# Binding a strand edge and its neighbouring helices in an M23 family metallopeptidase

An exposed β-strand edge offers backbone hydrogen bonds to any partner that can line up with it. When it lies beside nonpolar side chains and charged groups, a binder has to match backbone geometry, shape and charge at once. That was the problem posed by this site on an M23 family metallopeptidase from Brucepastera parasyntrophica. All structures and binding outcomes described here were computed, not measured.

Target sequence: MALFILLPDEMVADIVSYEKNKFSVYMPRNTSVYPLYKGMVASVQYDDIDGVFISIQTRDITIWYTNLTRALIQSSRKTVINTDELIAYSGMTGAIREPQLGIRIESAEDSDRDYTIYLITGKSLK

Starting minibinder, 69 residues: MRNLRKLRERARYYADVLRENARKMRRRARRFRNPDSRLRIRLEGVDIIFRRGRIFLRVGDEEYEVLLP

In silico complex, binder last:
Amino acid sequence: MALFILLPDEMVADIVSYEKNKFSVYMPRNTSVYPLYKGMVASVQYDDIDGVFISIQTRDITIWYTNLTRALIQSSRKTVINTDELIAYSGMTGAIREPQLGIRIESAEDSDRDYTIYLITGKSLK
Amino acid sequence: MRNLRKLRERARYYADVLRENARKMRRRARRFRNPDSRLRIRLEGVDIIFRRGRIFLRVGDEEYEVLLP
Repeated sequence: MALFILLPDEMVADIVSYEKNKFSVYMPRNTSVYPLYKGMVASVQYDDIDGVFISIQTRDITIWYTNLTRALIQSSRKTVINTDELIAYSGMTGAIREPQLGIRIESAEDSDRDYTIYLITGKSLK
Repeated sequence: MRNLRKLRERARYYADVLRENARKMRRRARRFRNPDSRLRIRLEGVDIIFRRGRIFLRVGDEEYEVLLP
């Protein structure tokens, strides 16, 4: 659902995944990022691989938004983040060579489930 | 040969998910109506392509339109 909100109309765009639950949305730097599902912030950090990143925990999964120029929420946030809230601007930080939003999904319950197609189509998680 | 069969099965699975969400997918396909635009989603050897207001699945050199209900 939210992925298509991130893409401008009338563009050539690519989303690429080589493995389950991890994909890149190729987009210009500083594109507005909204959460794919509502949830609670779990972390807002930086490292050399993921660059600036945010993780948001839902009931069953945690979604990582990576390679950001800037996060707009703080790790101290204690209220639910809804899908209409701007949480970051995409970027080119970390160990990547092209502007992109990195998405990674982790599940404590079912690591074998492929969430990628559901996040892309906007199908509801159960 | 076996690889292509697996890719076709994966494509059918993706088509089923797209059809389950037909209203959303129809709206999203309309965002790429302009001939100069398209969205390609490459998932482990299967491409989902939104262009000219339509949705296609590509496996190797084969391309199939996803007809939404």

In the starting model, binder residues 38 to 44, its first strand and the start of a loop, ran along target residues 11 to 17. The binder's first helix lay against target I117 and T121, and its second reached across to target M1 and F4. Each round mutated the best design so far.

## Round 1: R38M

Predicted binding to the target, given R38M, dropped. Binder R38, in the first strand, paired its backbone with target M11 and A13 and rested against V12. Methionine kept those contacts but lost the salt bridge to target D14 and an additional hydrogen bond to the A13 backbone. The arginine's charged tip probably mattered, and the starting design was retained.

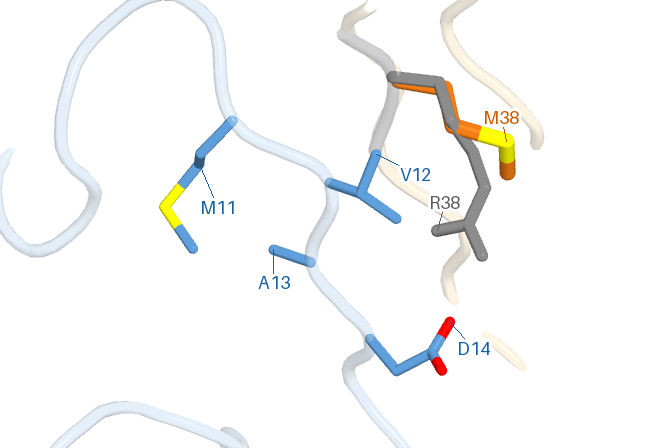
R38M beside target M11, V12, A13 and D14, with the old side chain in gray, the new one in orange and target residues in blue. These views use one predicted model apiece and draw its polar contacts as dashes; the text goes by what most predictions agree on, which may be fewer bonds.

## Round 2: R38H/L43D

The modelled affinity conferred by R38H/L43D trailed far behind that of the starting design, and the pair was dropped. The variant could not be placed reliably on the target. Histidine is shorter than arginine and mostly neutral, a poor partner for target D14, while aspartate put a charge where binder L43 had met the nonpolar target I120. Either strand mutation could have been responsible.

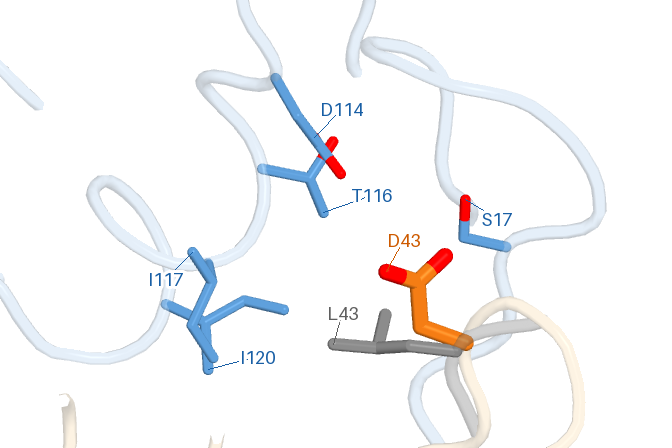
L43D, laid onto the earlier design's pose, near target D114, T116, I117 and I120.

## Round 3: L18Y/R28P

The L18Y/R28P variant was predicted to bind far worse. No dependable complex emerged, and neither mutation was kept. Binder R28 had lain against target M1 and F4 and hydrogen-bonded to the T121 backbone. Proline would remove that reach and probably distort the second helix. In the first helix, binder L18 had only grazed target T121, but a bulkier tyrosine there may also have hurt.

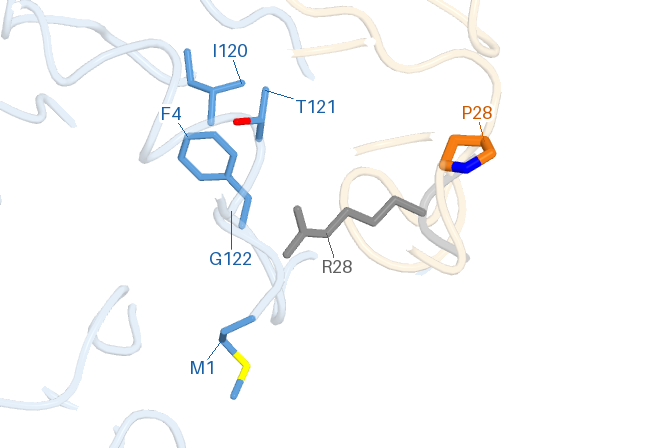
R28P with target M1, F4, I120, T121 and G122.

## Round 4: L39G

With L39G, computed binding fell sharply. Binder L39 had extended from the first strand to target F4, L7, A13 and I15, tying the strand pairing to a nonpolar cluster. The glycine variant had no convincing bound arrangement. Removing the side chain presumably left a cavity and loosened the strand, so leucine stayed.

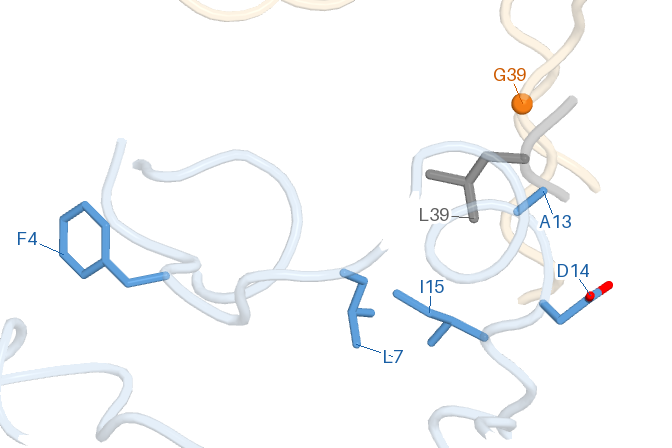
L39G among target F4, L7, A13 and I15.

## Round 5: M25K

The affinity expected from M25K was far below that of the starting design. Binder M25, in the second helix, had sat against target T121, and with lysine the binder's placement became uncertain. The two side chains are similar in length, so the likelier cost was bringing a charge into a packed position. Methionine was retained.

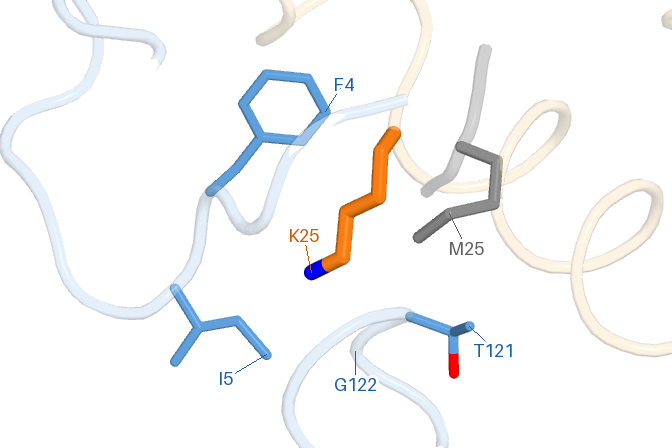
M25K near target F4, I5, T121 and G122.

## Round 6: N21E

As for the N21E variant, it was predicted to bind the target better. Binder N21, in the loop between the helices, had scarcely reached target T121 and K123, whereas glutamate settled against K123. A longer, negative side chain plausibly suited that lysine, although no salt bridge appeared between them. The gain came despite lost contacts from binder S37 to target E10 and from binder L39 and F50 to target F4. This variant became the best design so far.

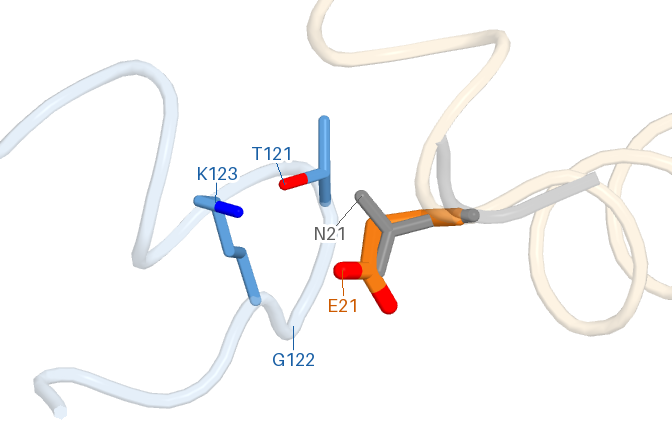
N21E beside target T121, G122 and K123.

## Round 7: E21Q/S37I

Modelled binding, given E21Q/S37I, dropped steeply. There was no trustworthy pose to inspect. Glutamine removed the negative charge beside target K123, and isoleucine put a branched side chain in the loop where binder S37 had touched target M11. The two effects could not be separated, and the N21E design stood.

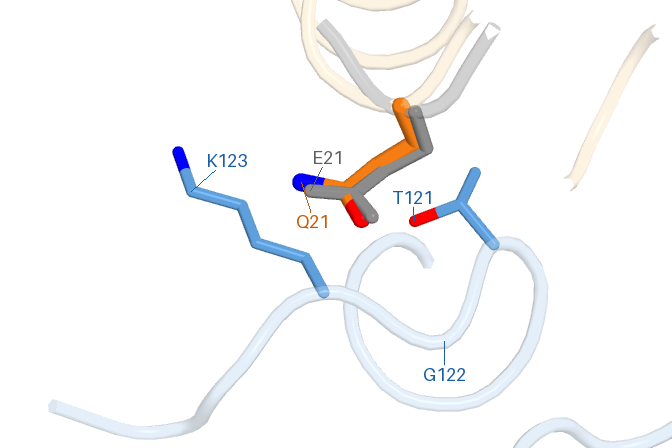
E21Q beside target T121, G122 and K123.

## Round 8: N34S/E44Q

The predicted affinity conferred by N34S/E44Q exceeded that of the best design so far. Binder Q44, just past the first strand, kept the backbone pairing with target S17 and the packing against Y18 and E19. It exchanged a hydrogen bond to the target K20 backbone for one to D114, and binder L43 gained contact with target T116.

Binder E44 had been close to the like-charged target D114 in the starting model, so a neutral amide made chemical sense. Binder loop residue 34 merely went from brushing target M11 to brushing E10, but its contribution was not isolated. Both mutations were carried forward.

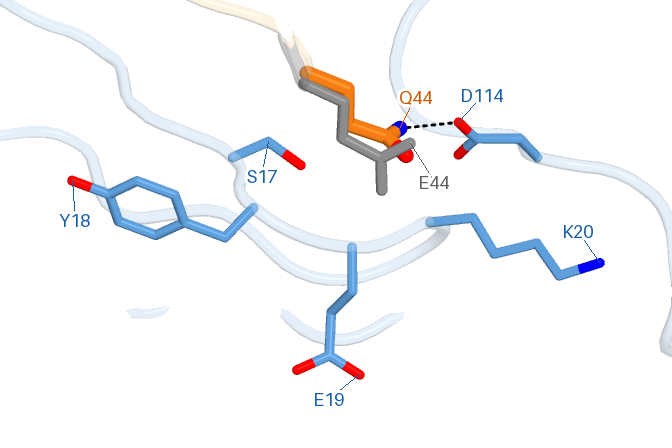
E44Q with target S17, Y18, E19, K20 and D114.

## Round 9: R28Y/R33N

The R28Y/R33N variant was computed to bind worse. Binder R28, in the second helix, had by now been hydrogen-bonding to the target I120 backbone. Tyrosine instead bonded to the target M1 backbone and leaned on M1 and F4. Binder N33, at a loop position previously without steady contact, made a backbone hydrogen bond to target E10, and its neighbours gained contacts with target D9, E10 and M11. These added contacts did not explain the decline. Neither mutation was kept.

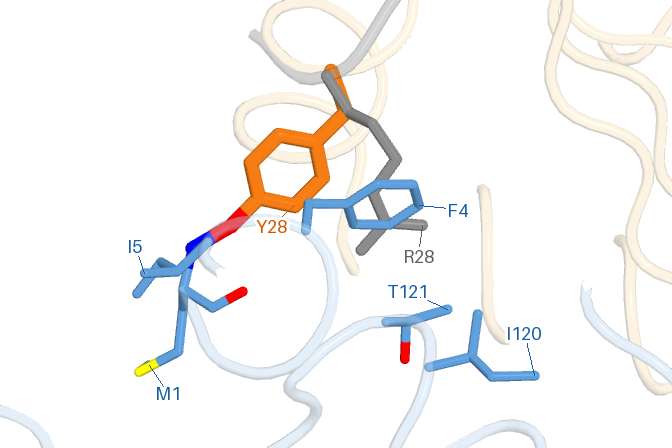
R28Y among target M1, F4, I120 and T121.

## Round 10: R42L

With R42L, predicted binding fell a long way. Binder R42 had paired its backbone with target I15 and S17 and rested on V16. Leucine might seem a natural neighbour for valine, yet no reliable complex was obtained. The contacts offered no clear reason, though the arginine's charge may have helped keep this strand properly oriented. Arginine stayed.

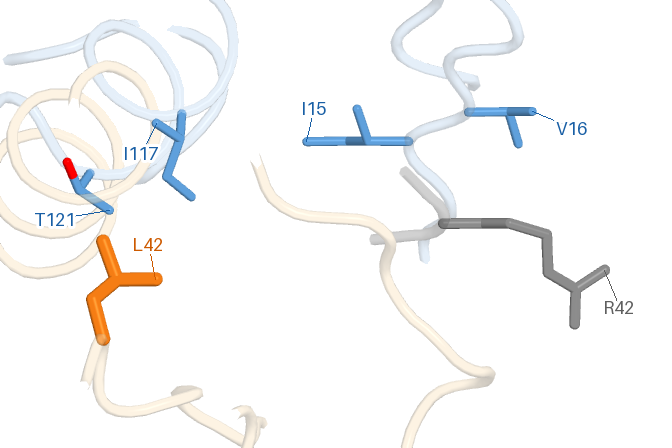
R42L, laid onto the earlier design's pose, with target I15, V16, I117 and T121.

## Round 11: L39N/I48F

The computed affinity of L39N/I48F lagged far behind that of the best design so far, and the pair was discarded. Its binding mode was unresolved. Asparagine put a polar amide where binder L39 had met target A13 and I15, which, like the glycine result, suggested a need for nonpolar bulk. However, binder I48 in the second strand had only skimmed target I117, and phenylalanine there could have disturbed the fold.

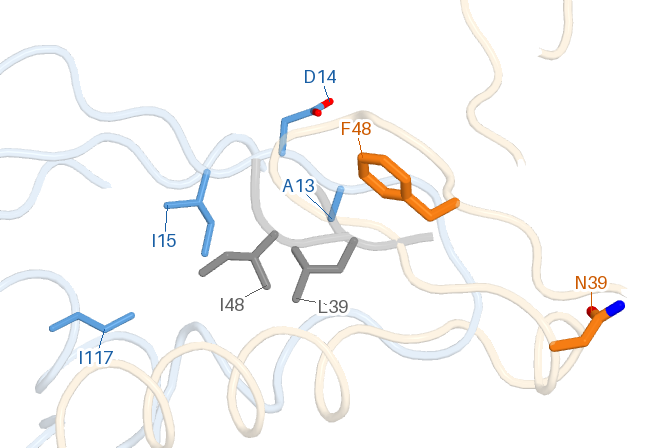
L39N/I48F, laid onto the earlier design's pose, near target A13, D14, I15 and I117.

## Round 12: K24Y

The K24Y variant was expected to bind the target better. Binder K24, in the second helix, had hydrogen-bonded to the target G122 backbone. Tyrosine gave that up and lay against target M1, F4 and T121. Covering this largely nonpolar patch with a broad ring was probably worth more than a hydrogen bond from a flexible lysine. K24Y joined N21E, N34S and E44Q in the best design so far.

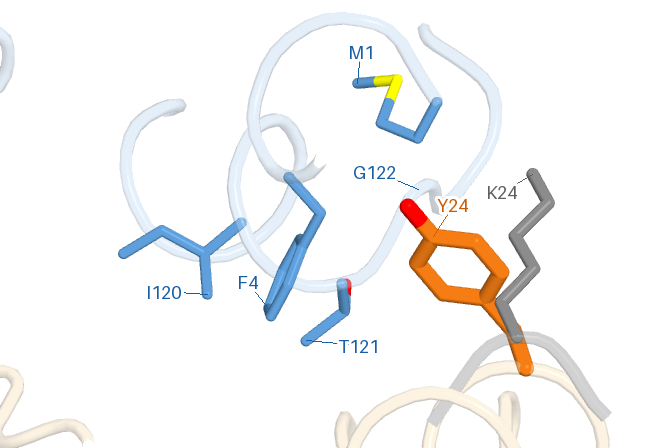
K24Y with target M1, F4, T121 and G122.

## Round 13: D36G/R42L

Computed binding, given D36G/R42L, dropped heavily. Binder L42 kept the backbone pairing with target I15 and S17 and touched V16, while loop residue 36 lost its faint contact with target V12. Binder R40 gained packing against target D14, but R28 left target F4 and R31 lost its hydrogen bonds to the target F4 and L7 backbones. R42L had already fared badly alone, so D36G need not have been the cause. Both were dropped.

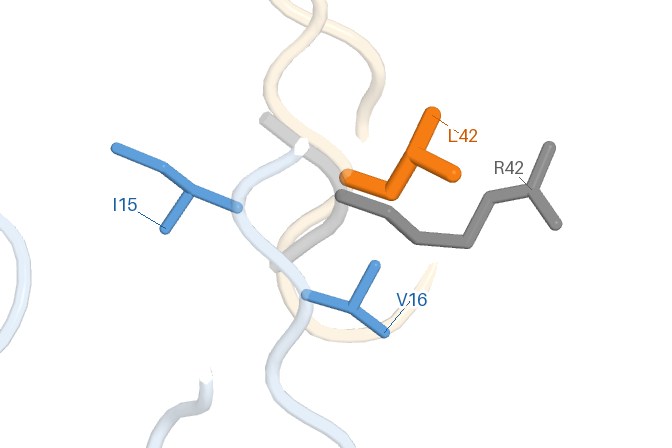
R42L beside target I15 and V16.

## Round 14: M25V

The affinity predicted for M25V fell far short of that of the best design so far. Valine still touched target T121, but binder Y13 lost target I117 and binder V17 lost T121. The salt bridge to target K123 passed from binder E20 to E21. A short, β-branched residue is less comfortable in a helix, and it may have altered how both helices sat on the target. M25 was retained.

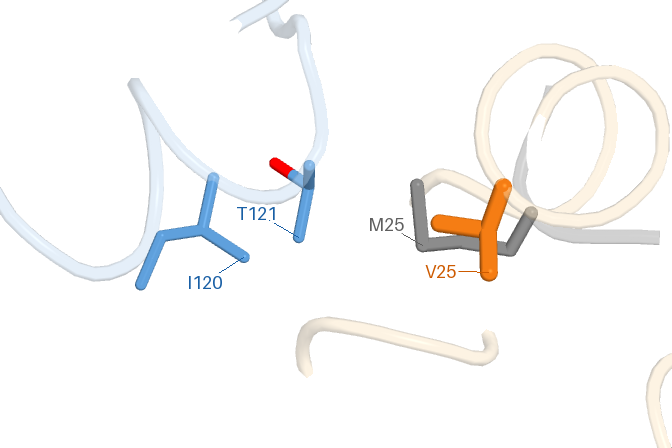
M25V beside target I120 and T121.

## Round 15: R28Y/D36G

The R28Y/D36G variant bound far worse in the prediction and was set aside. Binder R28 had been resting on target F4 and D36 had lightly touched target V12, but the new contacts could not be read with confidence. Tyrosine at 28 had now appeared in two unfavourable pairs without being tested alone. Extra flexibility from glycine, just before the first strand, was another possible cost.

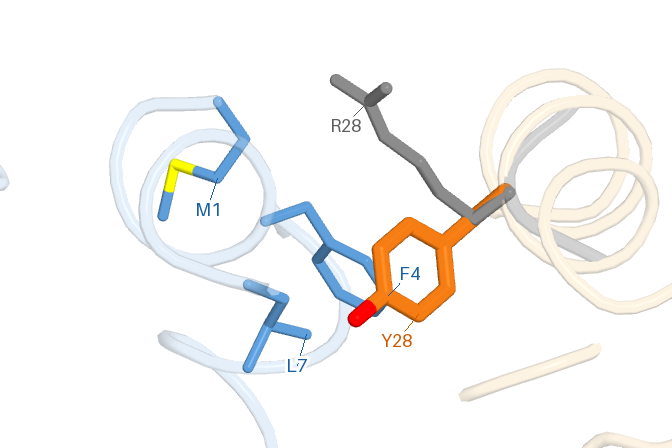
R28Y, laid onto the earlier design's pose, near target M1, F4 and L7.

## Round 16: M25V/D36G

With M25V/D36G, modelled binding declined sharply. Binder V25 still met target T121, and G36 still grazed target V12. Binder E21 gained a salt bridge to target K123, while binder R31 lost a hydrogen bond to the target P8 backbone. These small changes hardly explained so large a loss, but M25V alone had produced a large one too, and glycine did not rescue it. Neither was kept.

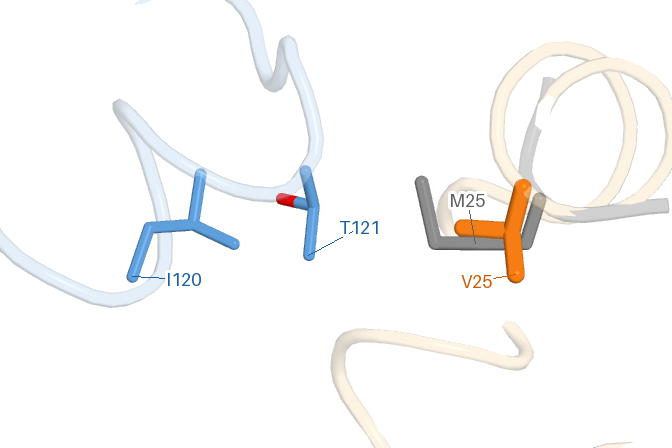
M25V with target I120 and T121.

## Round 17: R42L

The expected affinity with R42L, now alone in the design carrying Y24, trailed that of the best design so far by a wide margin. The binder shifted, and residue 42 kept its backbone pairing with target I15 but lost S17. Binder E21 left target T121, and binder R31 lost hydrogen bonds to the target F4 and P8 backbones. A side chain could apparently influence the whole pose even where the visible contacts came from the backbone. R42 stayed.

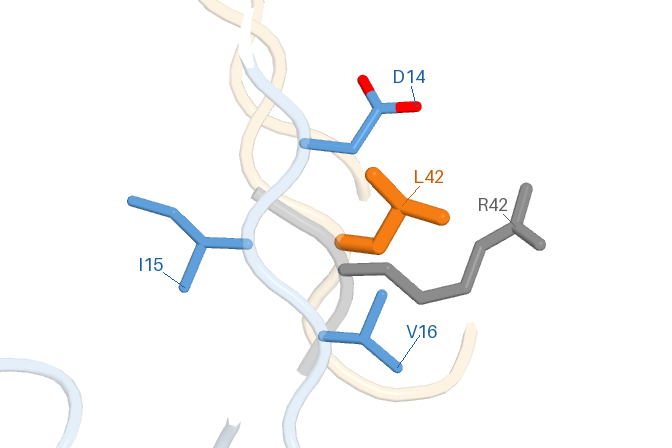
R42L near target D14, I15 and V16.

## Round 18: Q44M

As for the Q44M variant, it was predicted to bind worse. Methionine preserved the pairing with target S17 and the packing against Y18 and E19, and added contact with K20, but it lost the hydrogen bond to target D114. The extra packing seemingly did not repay the loss of a polar partner for that aspartate. Glutamine was retained.

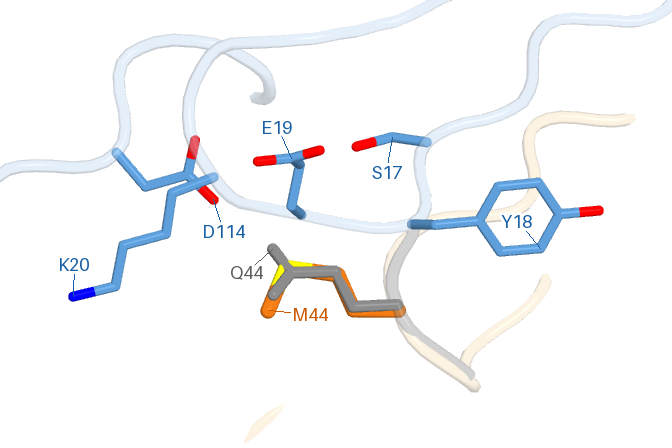
Q44M with target S17, Y18, E19, K20 and D114.

## The design carrying N21E/K24Y/N34S/E44Q

The best design overall came from round 12. It was predicted to bind far better than the starting design, with a confidently modelled interface.

Final sequence: MRNLRKLRERARYYADVLREEARYMRRRARRFRSPDSRLRIRLQGVDIIFRRGRIFLRVGDEEYEVLLP

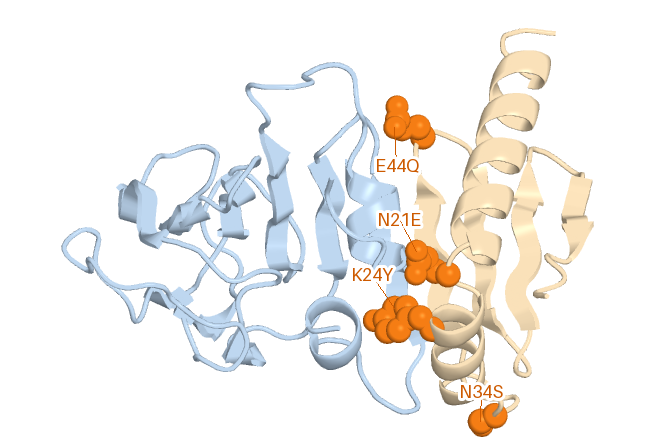
The whole final complex, with the target in pale blue, the binder in pale orange and the side chains that differ from the start as orange spheres.

## What this target wants from a binder

The predictions favored a binder strand paired with target A13, I15 and S17. Along it, nonpolar L39, I41 and L43 covered target F4, L7, I15 and I120, while binder R38 and R40 formed salt bridges with target D14. Arginine was consistently preferred to leucine at binder position 42. At 44, the best option seen was a neutral amide able to hydrogen-bond to target D114.

On the helical side, binder Y13, Y14 and V17 covered target I117. The models favored glutamate at binder position 21 beside target K123, tyrosine at 24 over target M1, F4 and T121, and methionine rather than lysine or valine at 25. Binder R28 rested on target F4, and binder R31 engaged target D9 and the backbone just before it.

The predictions argued against removing nonpolar bulk at binder position 39 or replacing the polar side chains at 38, 42 and 44 with greasy ones. Less certainly, because they appeared only in pairs, they disfavored aspartate at 43 and proline or tyrosine at 28. Added contacts alone did not ensure better predicted binding; the chemistry also had to suit the neighbouring target residues.